# Side-Chain Edits in a Minibinder for an ArsR-Family Regulator

The target was an ArsR-family transcriptional regulator from Alicyclobacillus.

Target sequence: MNSRAKDTVQGTAWDGLAVLCERQRLRIVEALSNGERCAAELSATLGIRQNTLSHHIKVLRDYELIRVRRDPDDQRWLYYSINEAKLRRLGHTLMRLADNARSAEETVERPKAATT

Starting binder sequence: SLLELYRRIAEAAYEENKDELKRLGREAKKIKKGNPLQRAFHKNLNGFLRVFAGLEDEEEEDEEEEEFEDEEDLELYLATSKQSLFYYLRKLQ

The two are predicted to dock like this:
Amino acid sequence: MNSRAKDTVQGTAWDGLAVLCERQRLRIVEALSNGERCAAELSATLGIRQNTLSHHIKVLRDYELIRVRRDPDDQRWLYYSINEAKLRRLGHTLMRLADNARSAEETVERPKAATT
Amino acid sequence: SLLELYRRIAEAAYEENKDELKRLGREAKKIKKGNPLQRAFHKNLNGFLRVFAGLEDEEEEDEEEEEFEDEEDLELYLATSKQSLFYYLRKLQ
Repeated sequence: MNSRAKDTVQGTAWDGLAVLCERQRLRIVEALSNGERCAAELSATLGIRQNTLSHHIKVLRDYELIRVRRDPDDQRWLYYSINEAKLRRLGHTLMRLADNARSAEETVERPKAATT
Repeated sequence: SLLELYRRIAEAAYEENKDELKRLGREAKKIKKGNPLQRAFHKNLNGFLRVFAGLEDEEEEDEEEEEFEDEEDLELYLATSKQSLFYYLRKLQ
């Protein structure tokens, strides 16, 4: 009944990857890897319409792939940046899949001398 | 000047002053938009006016009405649209 009471890190990792694997969201995250940006700047440089961009920003923020801060000198401005720790965890997940596949391939392709 | 008009528009949008936006919007329609940054500013202004104030731009034929799934989606659109006016204003200066 309450199986979702615990914040599962494994479920979060797969959800984050699924969210990131949308073409426009990848472009947004890539742009933010070069420094924090406001939404207008992202829209202008990436050619993404404002309404579409706001949807993507909402999703990226909800899954903690990006962070938001207000400009302390002018609170009308919101700036977005990458959640570095989250991206590192997703990258590690992908590396584990690659390592698993390499190990499985080596086991299958070794015809002899498998005994110690 | 032109930049001062745009600044007043962006400030009126941020303050959500519908009466001022309507007045300034009429003045903005008289401006020749030869600069791509000007066209971007006006495109964002027209979108904001349509969503926020229900004001239609009878000259814009290609614009599709935007639909929002919930209040948070609408609020984020309005926030980013207002920031876009200031962004393009900075680029024009």

All structures, and every gain, loss or preservation of binding, were computed rather than measured.

## E64I, E72Y and Y77F

The starting binder served as the first template, the best design so far. Its loop residue Glu64 grazed target Arg49. On helix 4, Glu72 formed a salt bridge with target Arg61 near the like-charged target Asp62, and Tyr77 lay against target Gln50 and Asn51. Combining E64I, E72Y and Y77F was likely a setback. No reliable pose emerged, leaving the cause unresolved.

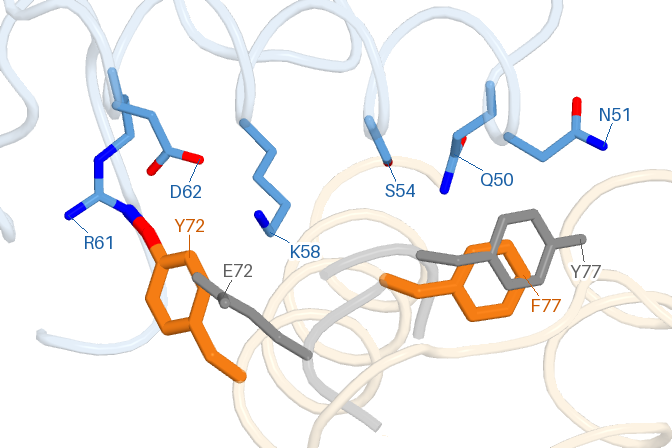
Y77F and E72Y near target Gln50, Asn51, Arg61 and Asp62, with old side chains gray, new ones orange and target residues blue. Here and below, any dashes link polar atoms that lie close in one sampled model; the text counts only contacts that most of the models share.

## L76M and Y88H

On binder helix 4, Leu76 rested against target Ile57 and Lys58, while Tyr88 brushed target Ala44. Our model suggested that L76M with Y88H hardly affected recognition, and the template stayed. Met76 and binder Thr80 both reached target Ser54, but His88 held no steady contact and the bridge to target Arg61 disappeared. Gains and losses may have cancelled.

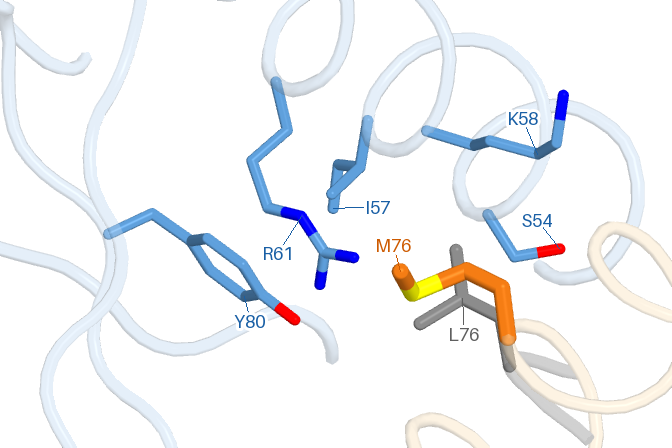
L76M beside target Ser54, Ile57 and Lys58.

## E72D and Y88E

E72D shortened the binder's partner for target Arg61, and Y88E put an acid where tyrosine had skimmed target Ala44. Swapped into the template, the pair impaired predicted binding. The pose was uncertain, though shorter reach or the added charge could have been responsible.

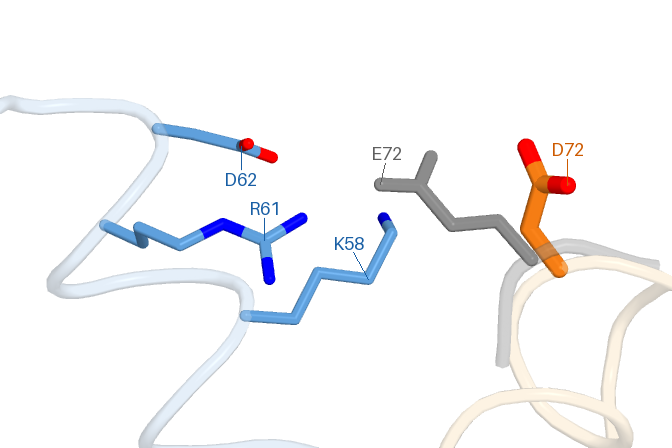
E72D, laid onto the template's pose, near target Lys58, Arg61 and Asp62.

## Y87L

Tyr87 of binder helix 4 covered target Ala40, Glu41 and Trp77. Judged against the template, Y87L conferred diminished binding in the prediction. No dependable pose was found, but this isolated edit suggested that the patch needed a broader, aromatic surface than leucine offered.

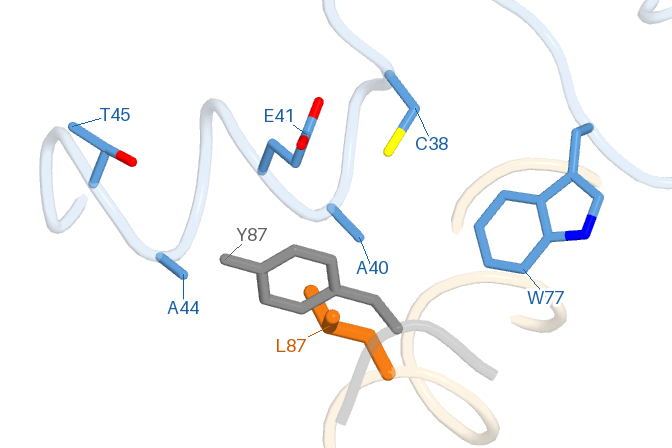
Y87L among target Ala40, Glu41 and Trp77.

## E63Y, D70E and T80L

In the binder's loop, Glu63 had no stable partner and Asp70 just reached target Lys58. Thr80, on helix 4, touched target Ala39 and hydrogen-bonded to target Gln50. Introducing E63Y, D70E and T80L gave no real shift in expected binding, and none was kept. Leucine could not make that hydrogen bond, but without a trustworthy pose its tolerance went unexplained.

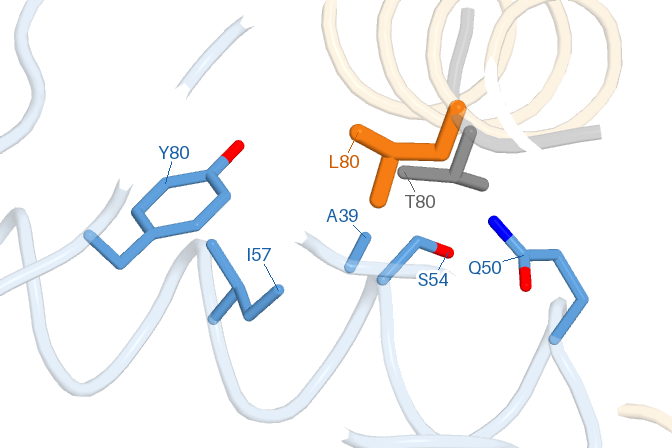
T80L near target Ala39, Gln50 and Ser54.

## E67D

Binder loop residue Glu67 made only glancing contact with target His55. E67D was likely a wash and was set aside. The pose was unreliable, but keeping the charge at a peripheral site plausibly changed little.

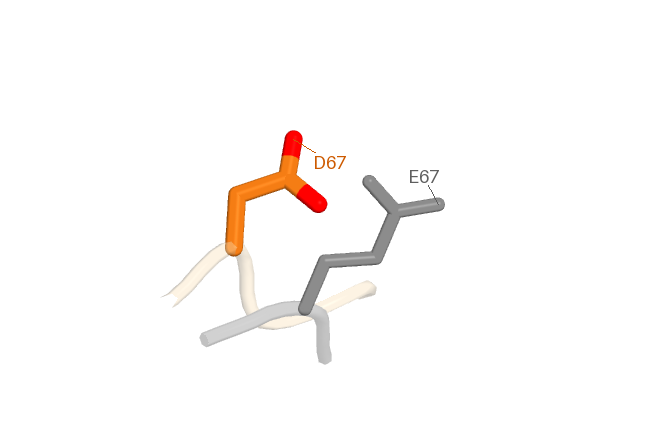
E67D, with no target residue close enough to be drawn.

## D73E and S81L

On binder helix 4, Asp73 hydrogen-bonded to target His55, and Ser81 scarcely met target Gln50. Our model suggested that D73E with S81L enhanced recognition, and this design became the template. Glu73 lay along target His55 and Lys58, while Leu81 pressed against target Gln50. Binder Asn44 gained a hydrogen bond to that glutamine as Thr80 lost its own, and the bridge to target Arg61 vanished. Fuller packing by the longer side chains probably outweighed these losses, though neither edit was tested alone.

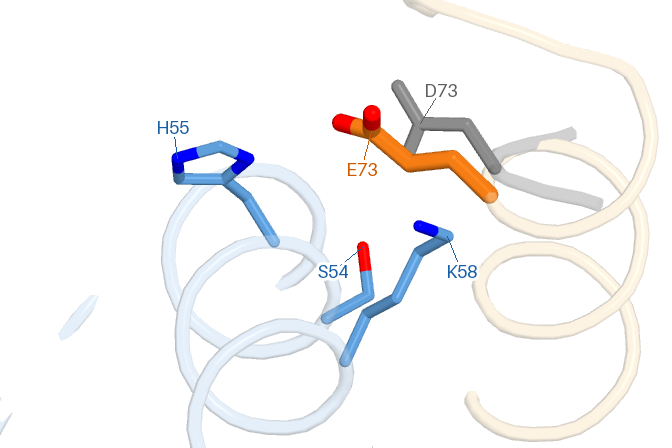
D73E beside target Ser54, His55 and Lys58.

## D70E, Y77W and Y87F

Binder Asp70 now formed a salt bridge with target Lys58. Binder Tyr77 still met target Gln50 and Asn51, and Tyr87 spanned target Cys38, Ala40, Glu41 and Trp77. Swapped into the template, D70E, Y77W and Y87F weakened modelled binding. No credible pose showed why even these conservative edits fared poorly together.

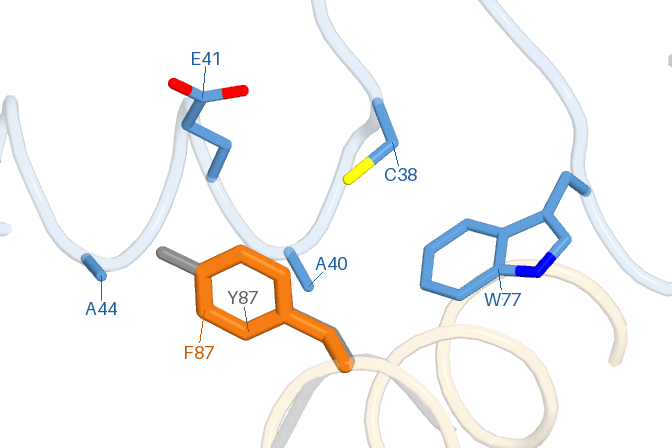
Y87F among target Cys38, Ala40, Glu41 and Trp77.

## N44Q

Asn44, on binder helix 3, hydrogen-bonded to target Gln50. Judged against the template, N44Q conferred essentially no change in predicted binding and was not adopted. The longer amide only grazed target Gln50, while binder Glu66 settled against target Asn51. The hydrogen bond thus seemed dispensable, or was compensated.

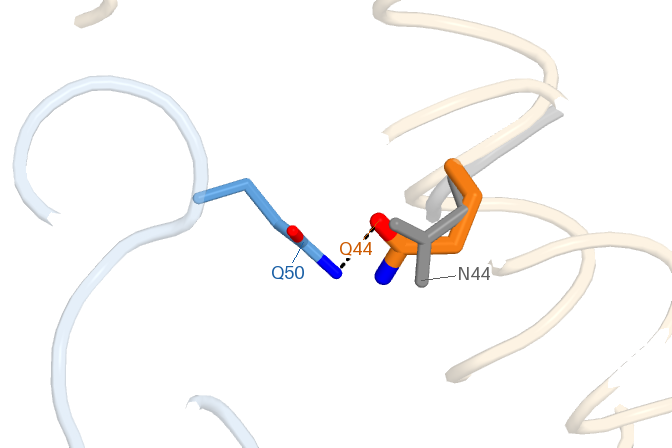
N44Q beside target Gln50.

## E65H, F86K and R90M

Binder loop residue Glu65 lightly touched target Asn51. On helix 4, Phe86 leaned on target Arg76 and Trp77, and Arg90 on the same tryptophan. Introducing E65H, F86K and R90M brought a decline in computed binding. The pose was unresolved, but replacing a ring with a positive charge beside target Arg76 was one plausible cost.

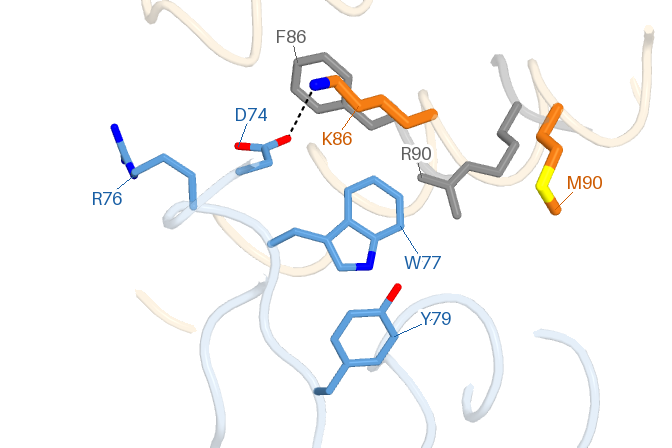
F86K and R90M near target Arg76 and Trp77.

## Y14S and Y77R

Tyr14 of binder helix 1 contacted target Arg76, and binder Tyr77 covered target Gln50 and Asn51. Y14S with Y77R was likely a major setback. No convincing pose remained. Removing both rings may have stripped packing from separate parts of the site.

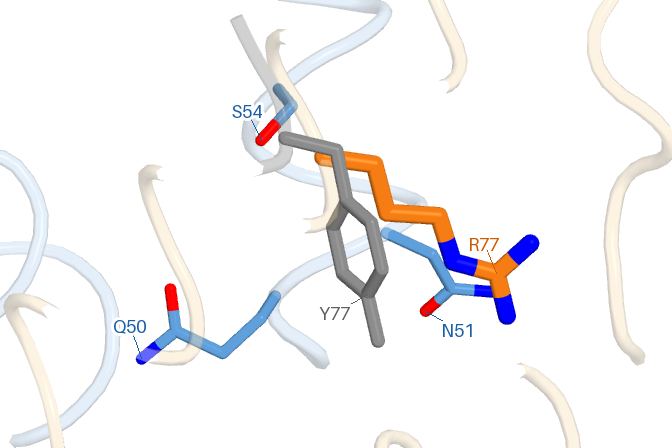
Y77R near target Gln50, Asn51 and Ser54.

## E63T and Y77K

Binder Glu63 now brushed target Arg49, while binder Tyr77 retained its contacts with target Gln50 and Asn51. Our model suggested that E63T with Y77K hindered recognition. Although the pose was uncertain, flexible lysine may have replaced the flat ring poorly, and its charge may have been unwelcome on a target surface bearing several basic residues.

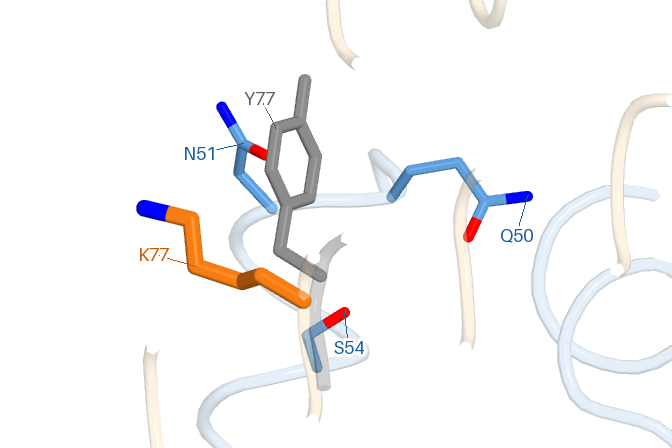
Y77K near target Gln50, Asn51 and Ser54.

## E63S and Q83Y

Binder Glu63 lay at the fringe of target Arg49. Gln83, on helix 4, nestled against target Trp77 and Leu78 and hydrogen-bonded to the leucine's backbone. Swapped into the template, E63S and Q83Y impaired predicted binding. No firm pose was obtained, but tyrosine may have been too bulky to preserve that backbone bond.

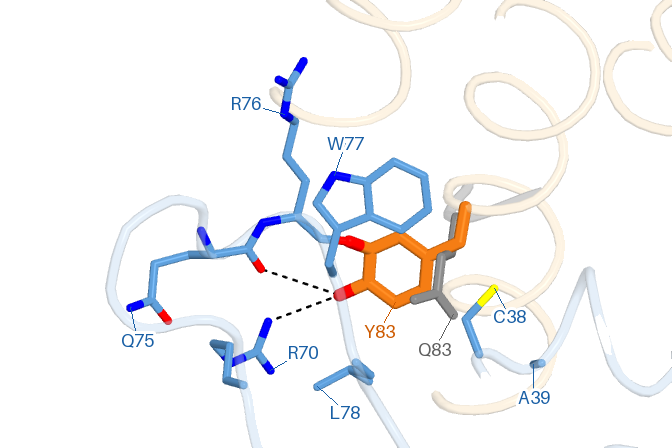
Q83Y near target Arg76, Trp77 and Leu78.

## A79E

Ala79 of binder helix 4 had no lasting target contact. Judged against the template, A79E conferred improved binding in the model and was carried forward. Glu79 formed a salt bridge with target Arg70, and binder Thr80 gained contact with target Gln50. Because the edit stood alone, the gain probably came from the new charge pair, which alanine could not supply.

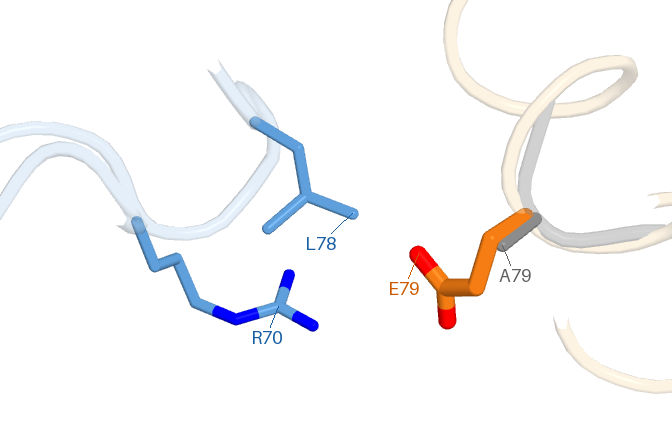
A79E beside target Arg70 and Leu78.

## L76F, Y77F and F86N

Binder Leu76 contacted target Ser54, Ile57 and Lys58; binder Tyr77 met target Gln50, Asn51 and Ser54; and binder Phe86 lay on target Arg76 and Trp77. Introducing L76F, Y77F and F86N lowered expected binding. Phe76 additionally reached target Tyr80, Phe77 kept the tyrosine's partners, and Asn86 hydrogen-bonded to target Arg76 while still touching Trp77. However, binder Asp70, Glu73 and Thr80 lost their respective contacts with target Lys58, His55 and Gln50. The edits may have unsettled the helix, making local gains costly elsewhere.

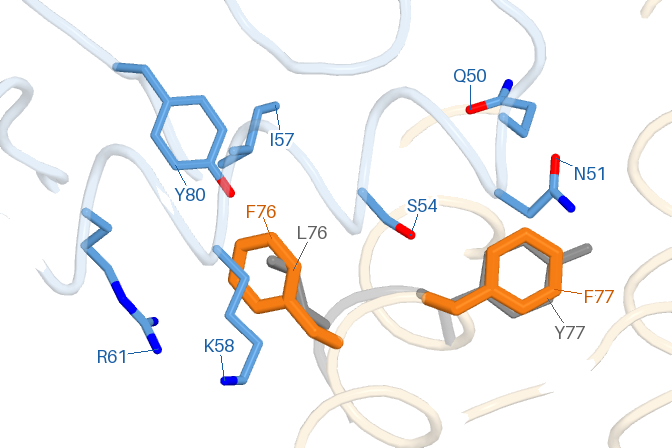
L76F and Y77F near target Gln50, Asn51, Ser54, Ile57, Lys58 and Tyr80.

## E63P, E66L and T80Q

In the binder's loop, Glu63 lacked a steady partner and Glu66 touched target Asn51. Binder Thr80 sat against target Ala39 and Gln50. Together, E63P, E66L and T80Q were likely an improvement, and they entered the template. Gln80 touched target Ala39 and Ser54 and hydrogen-bonded to both the side chain and backbone of target Gln50, although binder Tyr77 left Ser54. Pro63 skimmed target Arg49, and Leu66 retained target Asn51. Binder Asp62 gained a salt bridge with target Arg49, and binder Glu64 settled against target Arg49 and Asn51. The longer polar side chain and a better-seated loop may both have contributed.

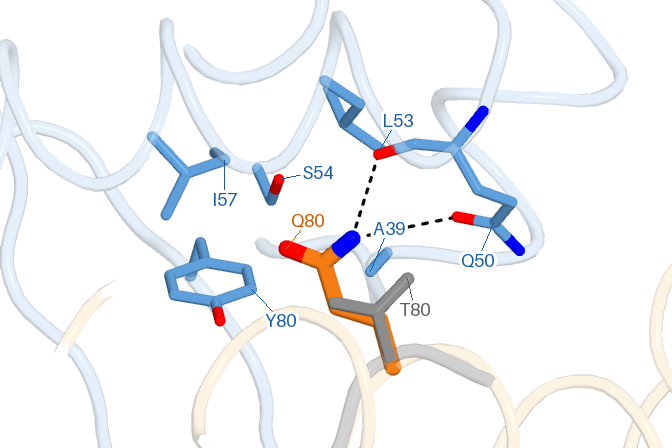
T80Q among target Ala39, Gln50, Ser54 and Tyr80.

## Q83T and Y87W

Binder Gln83 touched target Cys38 and Trp77 and bonded to the backbone of target Leu78. Binder Tyr87 covered target Cys38, Ala40, Glu41 and Trp77. Our model suggested that Q83T with Y87W enhanced recognition, and both were kept. Thr83 preserved the glutamine's contacts and added a hydrogen bond to the backbone of target Arg76, while Trp87 extended the covered patch to target Ala44. Elsewhere, binder Tyr14 reached target Gln75 and binder Glu73 hydrogen-bonded to target Ser54, though binder Glu79 lost contact with target Leu78. A compact hydroxyl-bearing residue and a broader ring appeared to fit well together.

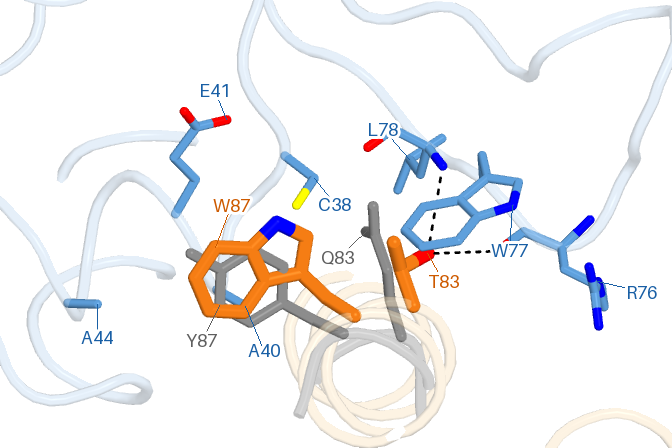
Y87W and Q83T near target Cys38, Ala40, Ala44, Arg76, Trp77 and Leu78.

## What the target wants from a binder

That design was the best overall, carrying E63P, E66L, D73E, A79E, T80Q, S81L, Q83T and Y87W. It had a confidently modelled interface and was predicted to bind far better than the start.

Final binder sequence: SLLELYRRIAEAAYEENKDELKRLGREAKKIKKGNPLQRAFHKNLNGFLRVFAGLEDEEEEDPEELEFEDEEELELYLEQLKTSLFWYLRKLQ

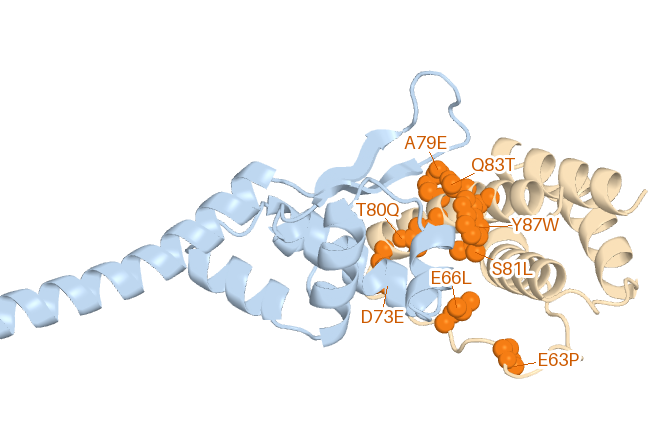
The whole final complex, with the target pale blue, the binder pale orange and side chains that differ from the start as orange spheres.

The predictions favored an interface carried by binder helix 4. They preferred a large aromatic at binder position 87, over target Cys38, Ala40, Glu41, Ala44 and Trp77, and a compact polar residue at 83 for the backbone of target Arg76 and Leu78. Binder Tyr14 and Phe86 supplied rings beside target Arg76, and Leu76 a nonpolar contact for target Ile57. Target Gln50 was met by binder Tyr77, Leu81 and the hydrogen-bonding Asn44 and Ser84. Binder Gln80 added a long amide, which in the final model bonded to target Tyr80 rather than Gln50.

Acids suited the target's basic residues: binder Glu79 for target Arg70, Asp62 for target Arg49, and Asp70 and Glu73 for target Lys58. The bridge to target Arg61 appeared expendable.

The predictions disfavored leucine at binder position 87. Designs that replaced binder Tyr77 or Phe86, or placed tyrosine at 83, also fared worse, although accompanying edits made those warnings less certain.